Engineer: The target is a Spore coat protein U/FanG domain-containing protein from Acinetobacter, possibly a single domain of it: MRNFLVSSLILGSSLVALNTNAAGTDSTTFQVKITVNESCKFTNAQDVNFDAIDRSTGKQNTATGQLDITCTLGTPYKIALNGNGKMSNASNSGSTIAYNLFQDAQYSQAWDKSNTLANTGSGNSQALTVYAKLTGENNVEAGNYLDTVTATVTY

The starting design is a 66-residue minibinder: DLEERFYREARERYERAARGRPIDEQFLRRRVQAGLEVYEQGGEDQYRLFLRLFERNYARFLEANQ

The two are predicted to dock like this:
């Protein structure tokens, strides 16, 4: 009777669980941080230069230019081209030669302010060919014809 | 064959993110070319990162590409 009751009260207390504390160990954390911003930058632009014409009518004349752009890896972007759609004679602005710009070598996808080129940055320079075609009458006043085209990247 | 793999992987993610909207094939083909450039310069690991970044950035692309 005496040993049985004392043993039951001691075992019932189960104080072993209250005494199981680990030895001291401490830890902390710190962060290593950087911010990488997305960006696109034009790095070069090559003009579109059509071959000189000498009053040849009915022939299509094509030329190419190039835009070099560097965008951060995986950054989606679009490029609009804003020009007048015609080159003007330096000596007579009323004398013009019409042209169109295209995104492709088949001259099937227009490239202008409404028809943008969509692409994705590779993290390195990307060379984008500007395809150009004369679309108007080329039996015009002699002289130098030009148009300034503004390329704008949005990302 | 690498180009075909990259096309399938890009298209799968584009279709998933587009949720039934039309696929711009010109954009998709350009993205494949960009992926080939990424792979050439940084290997498979950079390409896998490039592929993951597209899915993350698709909402901004849709807004920019109205």
């Amino acid at each position: 009777m005496r040993n049985f009751l004392v043993s039951s009260l001691i075992l019932g207390s189960s104080l072993v669980a209250l005494n199981t504390n680990a030895a001291g160990t401490d830890s902390t954390t710190f962060q290593v941080k950087i911010t990488v911003n997305e960006s696109c930058k034009f790095t070069n632009a090559q003009d579109v230069n059509f071959d000189a014409i000498d009053r040849s009518t009915g022939k299509q004349n094509t030329a190419t230019g190039q835009l070099d752009i560097t965008c951060t890896l995986g950054t989606p972007y679009k490029i609009a081209l804003n020009g007048n759609g015609k080159m003007s004679n330096a000596s007579n602005s009323g004398s013009t030669i019409a042209y169109n710009l295209f995104q492709d070598a088949q001259y099937s996808q227009a490239w202008d302010k409404s028809n943008t080129l969509a692409n994705t940055g590779s993290g390195n320079s990307q060379a984008l060919t500007v395809y150009a075609k004369l679309t108007g009458e080329n039996n015009v006043e002699a002289g130098n014809y030009l148009d300034t085209v503004t390329a704008t990247v949005t990302y | 064959d690498l180009e075909e793999r990259f096309y399938r992987e890009a298209r799968e993610r584009y279709e998933r993110a587009a949720r039934g909207r039309p696929i711009d094939e010109q954009f998709l083909r350009r993205r494949v070319q960009a992926g080939l450039e990424v792979y050439e310069q940084g290997g498979e690991d950079q390409y896998r990162l490039f592929l993951r970044l597209f899915e993350r950035n698709y909402a901004r692309f849709l807004e920019a590409n109205q």

How does it sit?

Analyst: All structures and binding changes here are computed predictions, not laboratory measurements. The binder lays helices 2 and 3 across target strands and loops. On helix 2, F27 and R30 cover the target's L117 to N119 stretch. On helix 3, L49, F50 and L53 gather around target L73, F61 rests on target P76 and A118, and R60 forms a salt bridge with target E38.

Engineer: Relative to the start, is Q26→K/F50→W a tighter or looser binder?

Analyst: Looser, by prediction. K26 trades a hydrogen bond to target Q109 for a salt bridge with target D104. W50 keeps target L73 and bonds to the target's G121 backbone, but gives up packing on target G74 and T120. The larger ring may fit poorly, though either mutation could be responsible.

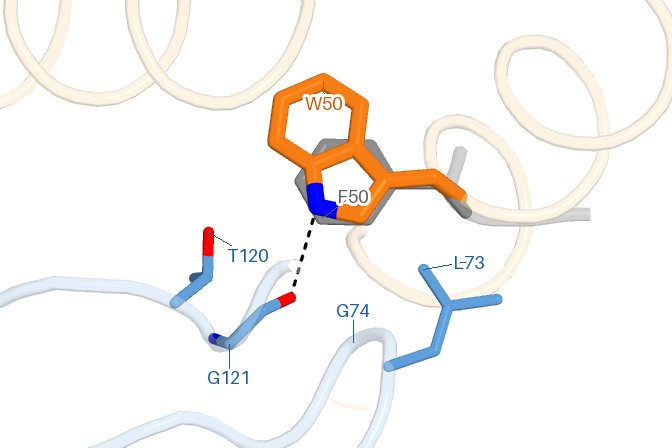
Binder F50→W, old side chain gray and new orange, with target L73, G74, T120 and G121 in blue. Throughout, dashed lines are the polar contacts of just the one model drawn; some don't hold up in repeat predictions, and the text doesn't count them.

Engineer: Does F27→L/L49→F/R60→K make it a weaker binder?

Analyst: Yes, it is predicted to be weaker. L27 keeps target A118 but loses target N119, while F49 still meets target L73. K60, though positive, does not hold the bridge to target E38, and binder A64 loses its backbone hydrogen bond to target K78.

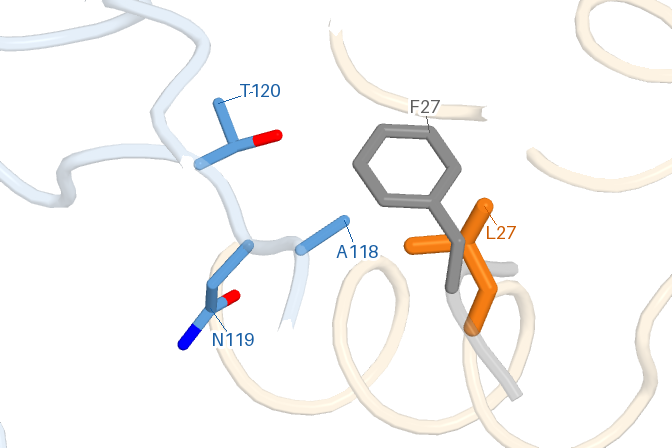
Binder F27→L beside target A118, N119 and T120.

Engineer: Does Q26→N/L53→Q outperform the running best?

Analyst: No, its predicted binding is far worse. Q26 originally bonds to target Q109, and L53 lies against target L73 and G74. The variant cannot be placed reliably, so contacts cannot explain the drop.

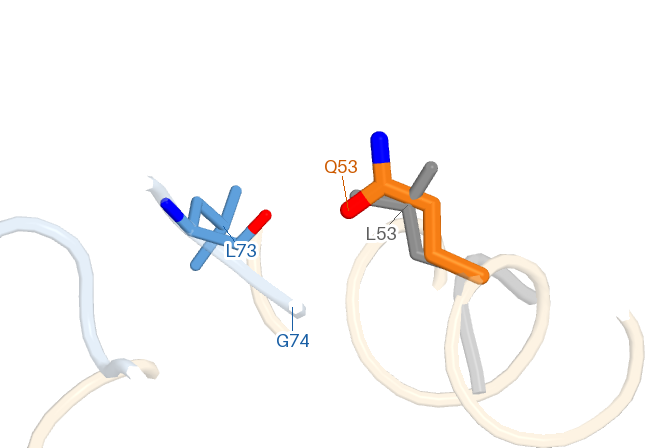
Binder L53→Q, overlaid on the earlier pose, with target L73 and G74.

Engineer: Compare F27→L alone with the running best: which binds more tightly?

Analyst: Neither; the predictions look equivalent, so F27 stays. Leucine again keeps target A118 without N119, while binder N57 gains a hydrogen bond to target E38. This suggests that the earlier triple's loss involves L49→F or R60→K.

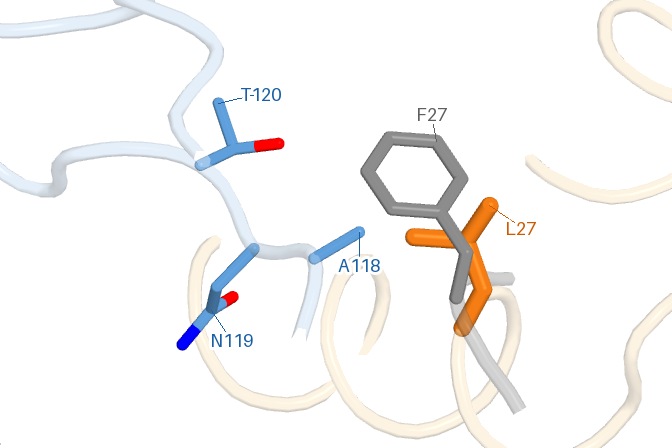
Binder F27→L alone, near target A118, N119 and T120.

Engineer: Claim: E37→R/R60→E binds better than the running best. Agree or disagree?

Analyst: Disagree; it is modelled to bind worse. The pose shifts, and position 37 goes from grazing target S122 and Q126 to bonding with the target's G74 backbone. The bridge to target E38 and the bond to target K78 disappear. Repulsion between binder E60 and target E38 may contribute.

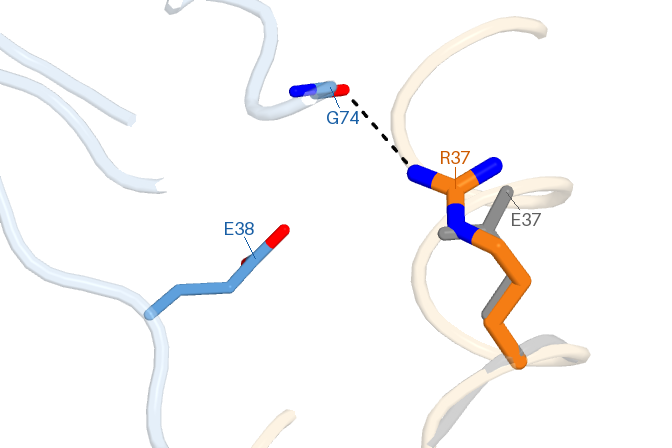
Binder E37→R with target E38 and G74, the old binder overlaid on the new pose.

Engineer: Is L53→N tighter or looser than the running best?

Analyst: Predicted tighter, and it becomes the running best. This helix 3 position still touches target G74, but now hydrogen-bonds to the target's L73 backbone. Binder F54 gains a backbone-to-backbone bond with target G74, binder N57 bonds to target E38, and binder F61 reaches target Y77, although the bond to target K78 goes. A short amide seems to suit exposed backbone that leucine can only cover.

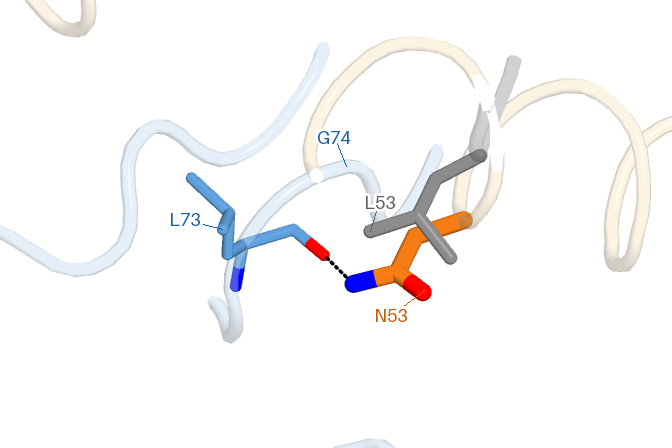
Binder L53→N against target L73 and G74.

Engineer: Does adding F54→N/N57→Y weaken binding?

Analyst: Yes, greatly, according to the prediction. In the running best, F54 lies against target P76 and T120, and N57 bonds to target E38. No dependable pose emerges for the variant. Removing one ring and crowding in another could each disturb helix 3's fit.

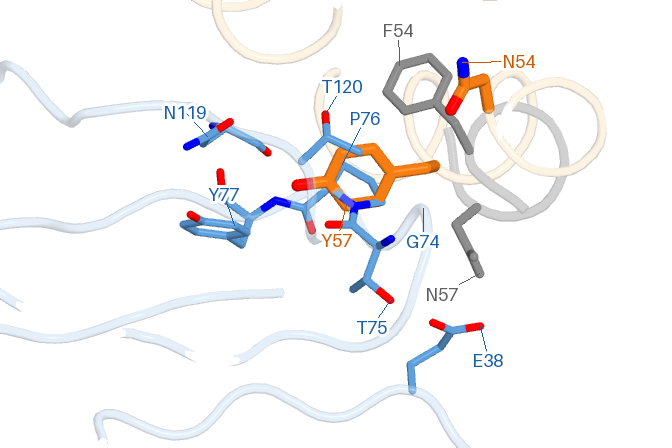
Binder F54→N/N57→Y, overlaid on the earlier pose, around target E38, G74, P76 and T120.

Engineer: Does N57→S/Y58→L outperform the running best?

Analyst: Yes, by a large predicted margin, and both mutations carry forward. The smaller S57 keeps the bond to target E38 and the packing on target P76. L58 brushes that proline, where tyrosine has no stable contact. On helix 2, F27 gains target P76 and R31 gains target T120. Less bulk may let both helices settle, but neither mutation can be credited alone.

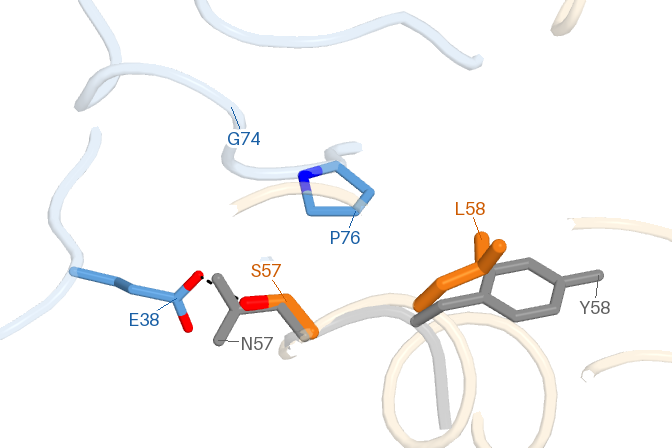
Binder N57→S/Y58→L with target E38, G74 and P76.

Engineer: Which binds more tightly, A34→R/F50→I or the running best?

Analyst: Neither, as modelled, so the running best stands. The pose is different, however. Where A34 rests on target T120, R34 bridges to target E38 and bonds to the target's L73 and G74 backbone. Position 50 leaves target L73, G74 and T120 for target E38. New polar contacts need not bring a net gain.

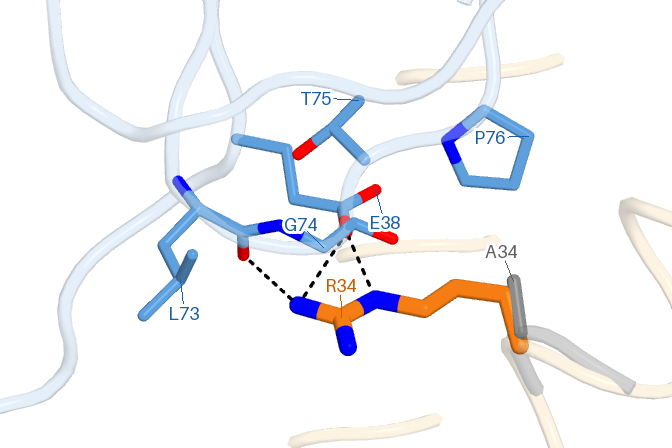
Binder A34→R with target E38, L73, G74 and P76, the old binder overlaid on the new pose.

Engineer: Claim: A34→L/L58→H/A64→S is a better binder. Agree?

Analyst: Disagree; computed binding is far worse, with no trustworthy pose. Beforehand, A34 sits against target T120, while L58 and A64 only skim target P76 and K78, respectively. Leucine may be too large for position 34 in this pose, but the effects cannot be separated.

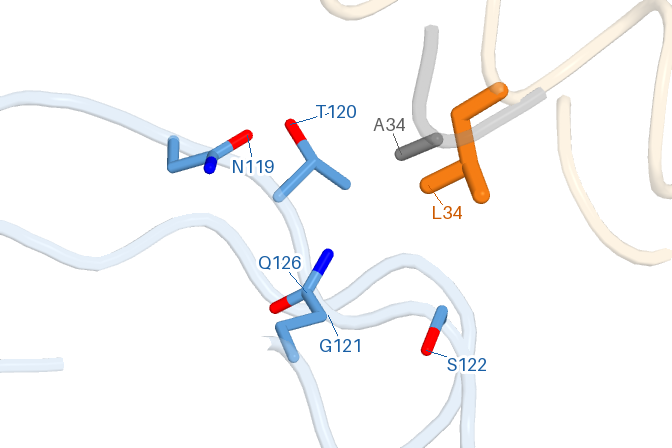
Binder A34→L near target N119, T120, G121 and S122.

Engineer: Is F27→Q/V38→I tighter or looser than the running best?

Analyst: Much looser, in the prediction. I38 keeps valine's contacts with target L73 and S122. Q27 retains target A118 but loses target P76 and N119. Binder R31 gains hydrogen bonds to target N119 and T120, apparently without compensating. Losing the nonpolar ring is a plausible cause.

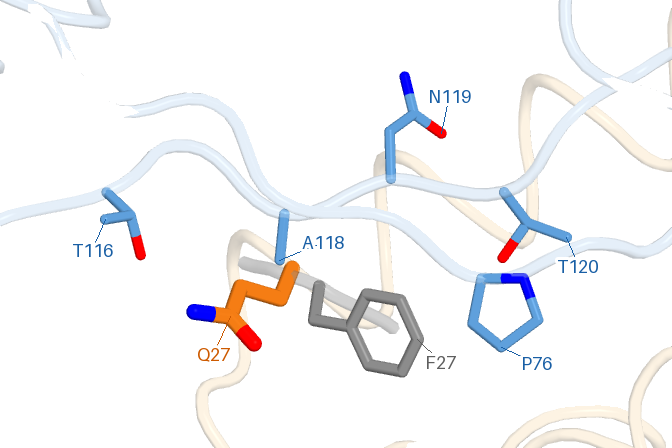
Binder F27→Q beside target P76, A118 and N119.

Engineer: Does N53→A make the binder weaker?

Analyst: Yes, it is expected to be far weaker, and its placement is uncertain. Alanine has no amide to bond with the target's L73 backbone, and less surface to offer target G74. As a lone mutation, it supports the idea that N53 anchors helix 3.

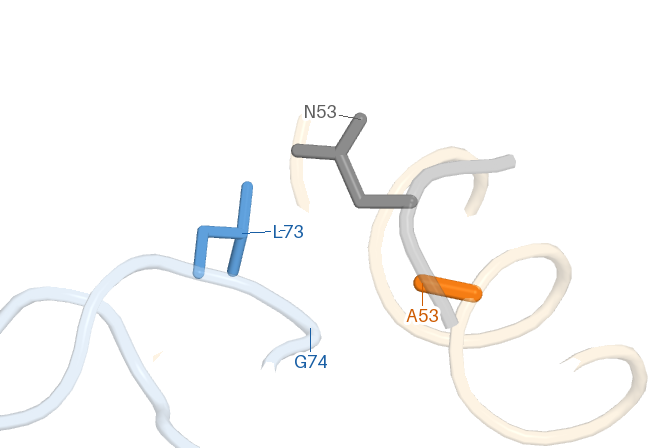
Binder N53→A with target L73 and G74.

Engineer: Does Q46→M/N53→Q/F54→Q outperform the running best?

Analyst: No, it is predicted to underperform. M46 loosens its contact with target L73. Q53 only grazes target L73 and G74, losing the hydrogen bond. Q54 touches target G74, but loses the backbone bond there and the packing on target P76. At 53, glutamine's extra carbon may misplace the amide.

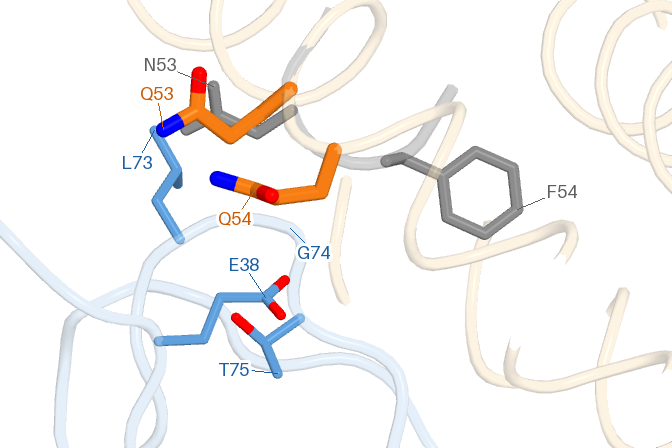
Binder N53→Q/F54→Q with target E38, L73, G74 and T75, the old binder overlaid on the new pose.

Engineer: Compare F61→Y with the running best: which is tighter?

Analyst: The running best, by a wide computed margin. F61, late in helix 3, nestles against target P76, Y77 and K78, whereas the variant has no reliable pose. The added hydroxyl may clash or be buried without a partner, though no contacts confirm this.

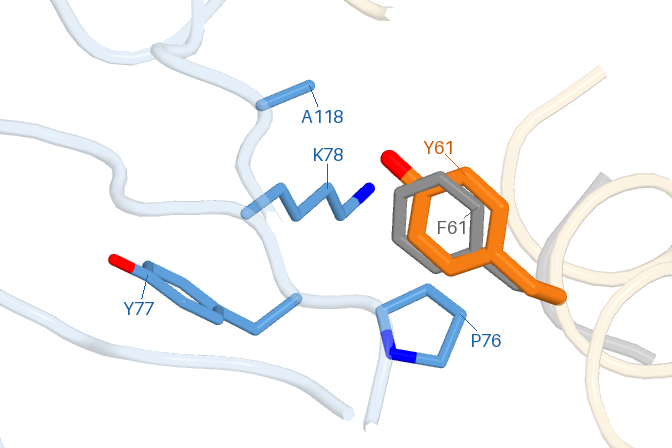
Binder F61→Y among target P76, Y77, K78 and A118.

Engineer: Claim: F27→M/R60→S improves binding. Agree or disagree?

Analyst: Disagree; predicted binding is far worse, and the pose is unresolved. The mutations remove the ring covering target P76, A118 and N119, and the arginine that pairs with target E38 and bonds to the target's Y155 backbone. Serine offers neither that reach nor that charge, but either loss could matter.

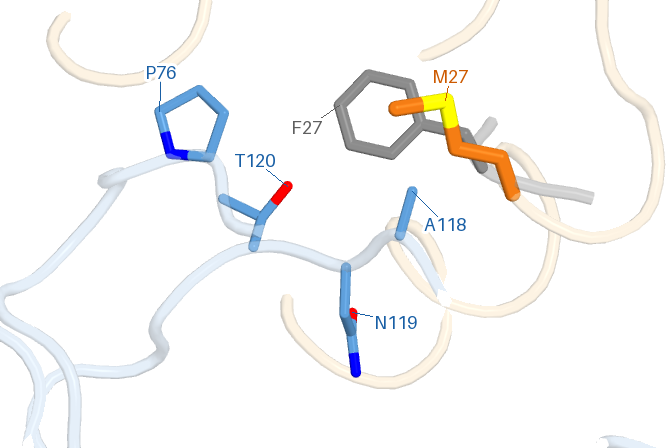
Binder F27→M near target P76, A118, N119 and T120.

Engineer: Is E3→A/R11→Y/R31→A tighter or looser than the running best?

Analyst: Tighter, as modelled, and all three carry forward. Positions 3 and 11, on helix 1, make no lasting target contact before or after. On helix 2, A31 only brushes target T120, which arginine lies against. The contacts do not explain this gain.

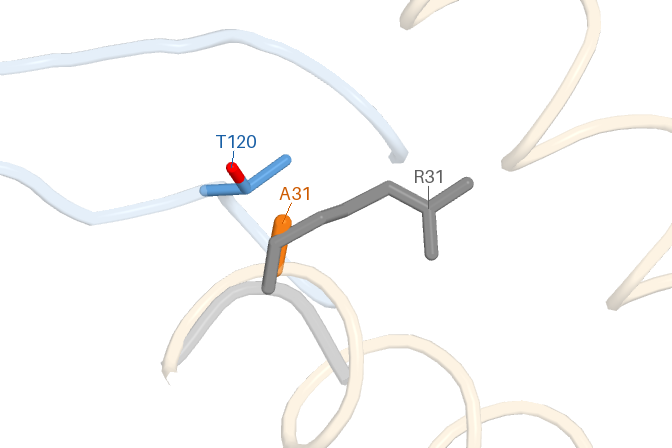
Binder R31→A beside target T120.

Engineer: Does E15→R/F27→L/N53→E weaken binding?

Analyst: Yes, the predicted loss is large. Position 15 stays off the interface, L27 loses target P76, and E53 loses the bond to the target's L73 backbone. Despite some new contacts elsewhere, binder R30 loses its bonds to target Q103 and A118, and binder F54 its bond to target G74. Glutamate is longer and lacks asparagine's hydrogen-bond donor, which may make it a poor substitute.

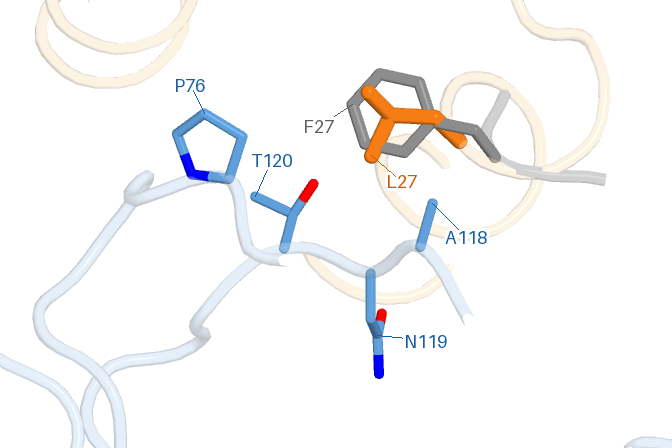
Binder F27→L with target P76, A118, N119 and T120.

Engineer: Does F27→L/Q46→E/S57→R outperform the running best?

Analyst: No, it falls far behind in predicted binding. L27 again loses target P76, while E46 makes closer contact with target L73. R57 replaces serine's hydrogen bond to target E38 with a salt bridge, and bonds to target T75 and the L73 backbone. Yet binder R30 and F54 lose the same bonds as in the previous variant. Arginine's bulk may unsettle the fit, or the shared F27→L may now be costly.

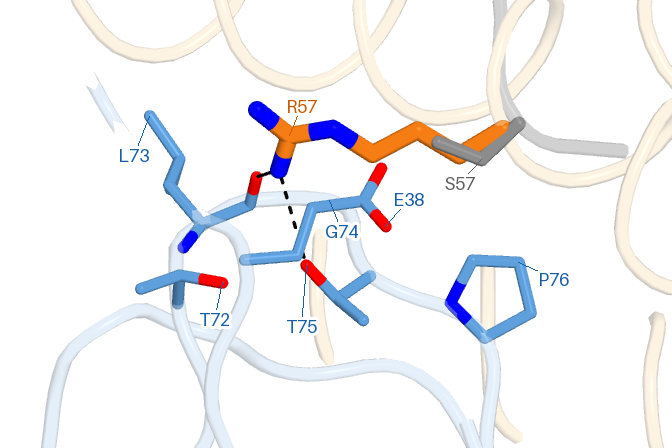
Binder S57→R among target E38, L73, T75 and P76.

Engineer: Which design is best overall?

Analyst: The one carrying E3→A/R11→Y/R31→A/L53→N/N57→S/Y58→L. It is predicted to bind far better than the start, with a confidently modelled interface: DLAERFYREAYERYERAARGRPIDEQFLRRAVQAGLEVYEQGGEDQYRLFLRNFERSLARFLEANQ

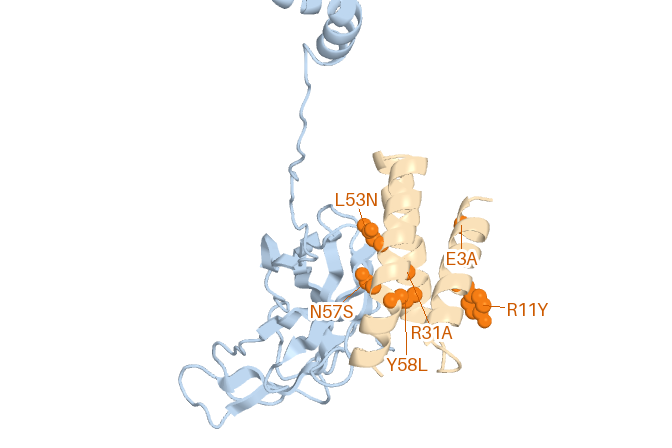
The final complex, target pale blue and binder pale orange, with side chains that differ from the start as orange spheres.

Engineer: What does this target want from a binder?

Analyst: The predictions favor hydrogen bonds to the target's L73 and G74 backbone, surrounded by nonpolar packing. The clearest preferences are on helix 3: asparagine at 53 over leucine or alanine, and phenylalanine at 61 over tyrosine. Combined mutations suggest keeping binder F50 and F54 near target G74 and T120, small S57 with L58 beside it, and R60 paired with target E38.

On helix 2, they favor F27 across target P76, A118 and N119, R30 bonding to target Q103 and A118, and a small A34 against target T120. Leucine at binder 27 is tolerated in the starting design, but is doubtful once the ring reaches target P76.

With less certainty, the predictions argue against longer polar side chains at binder 53, polar replacements for binder F27 or F54, bulk at binder 57, and replacing binder R60. They also discourage adding contacts at the expense of the existing backbone bonds.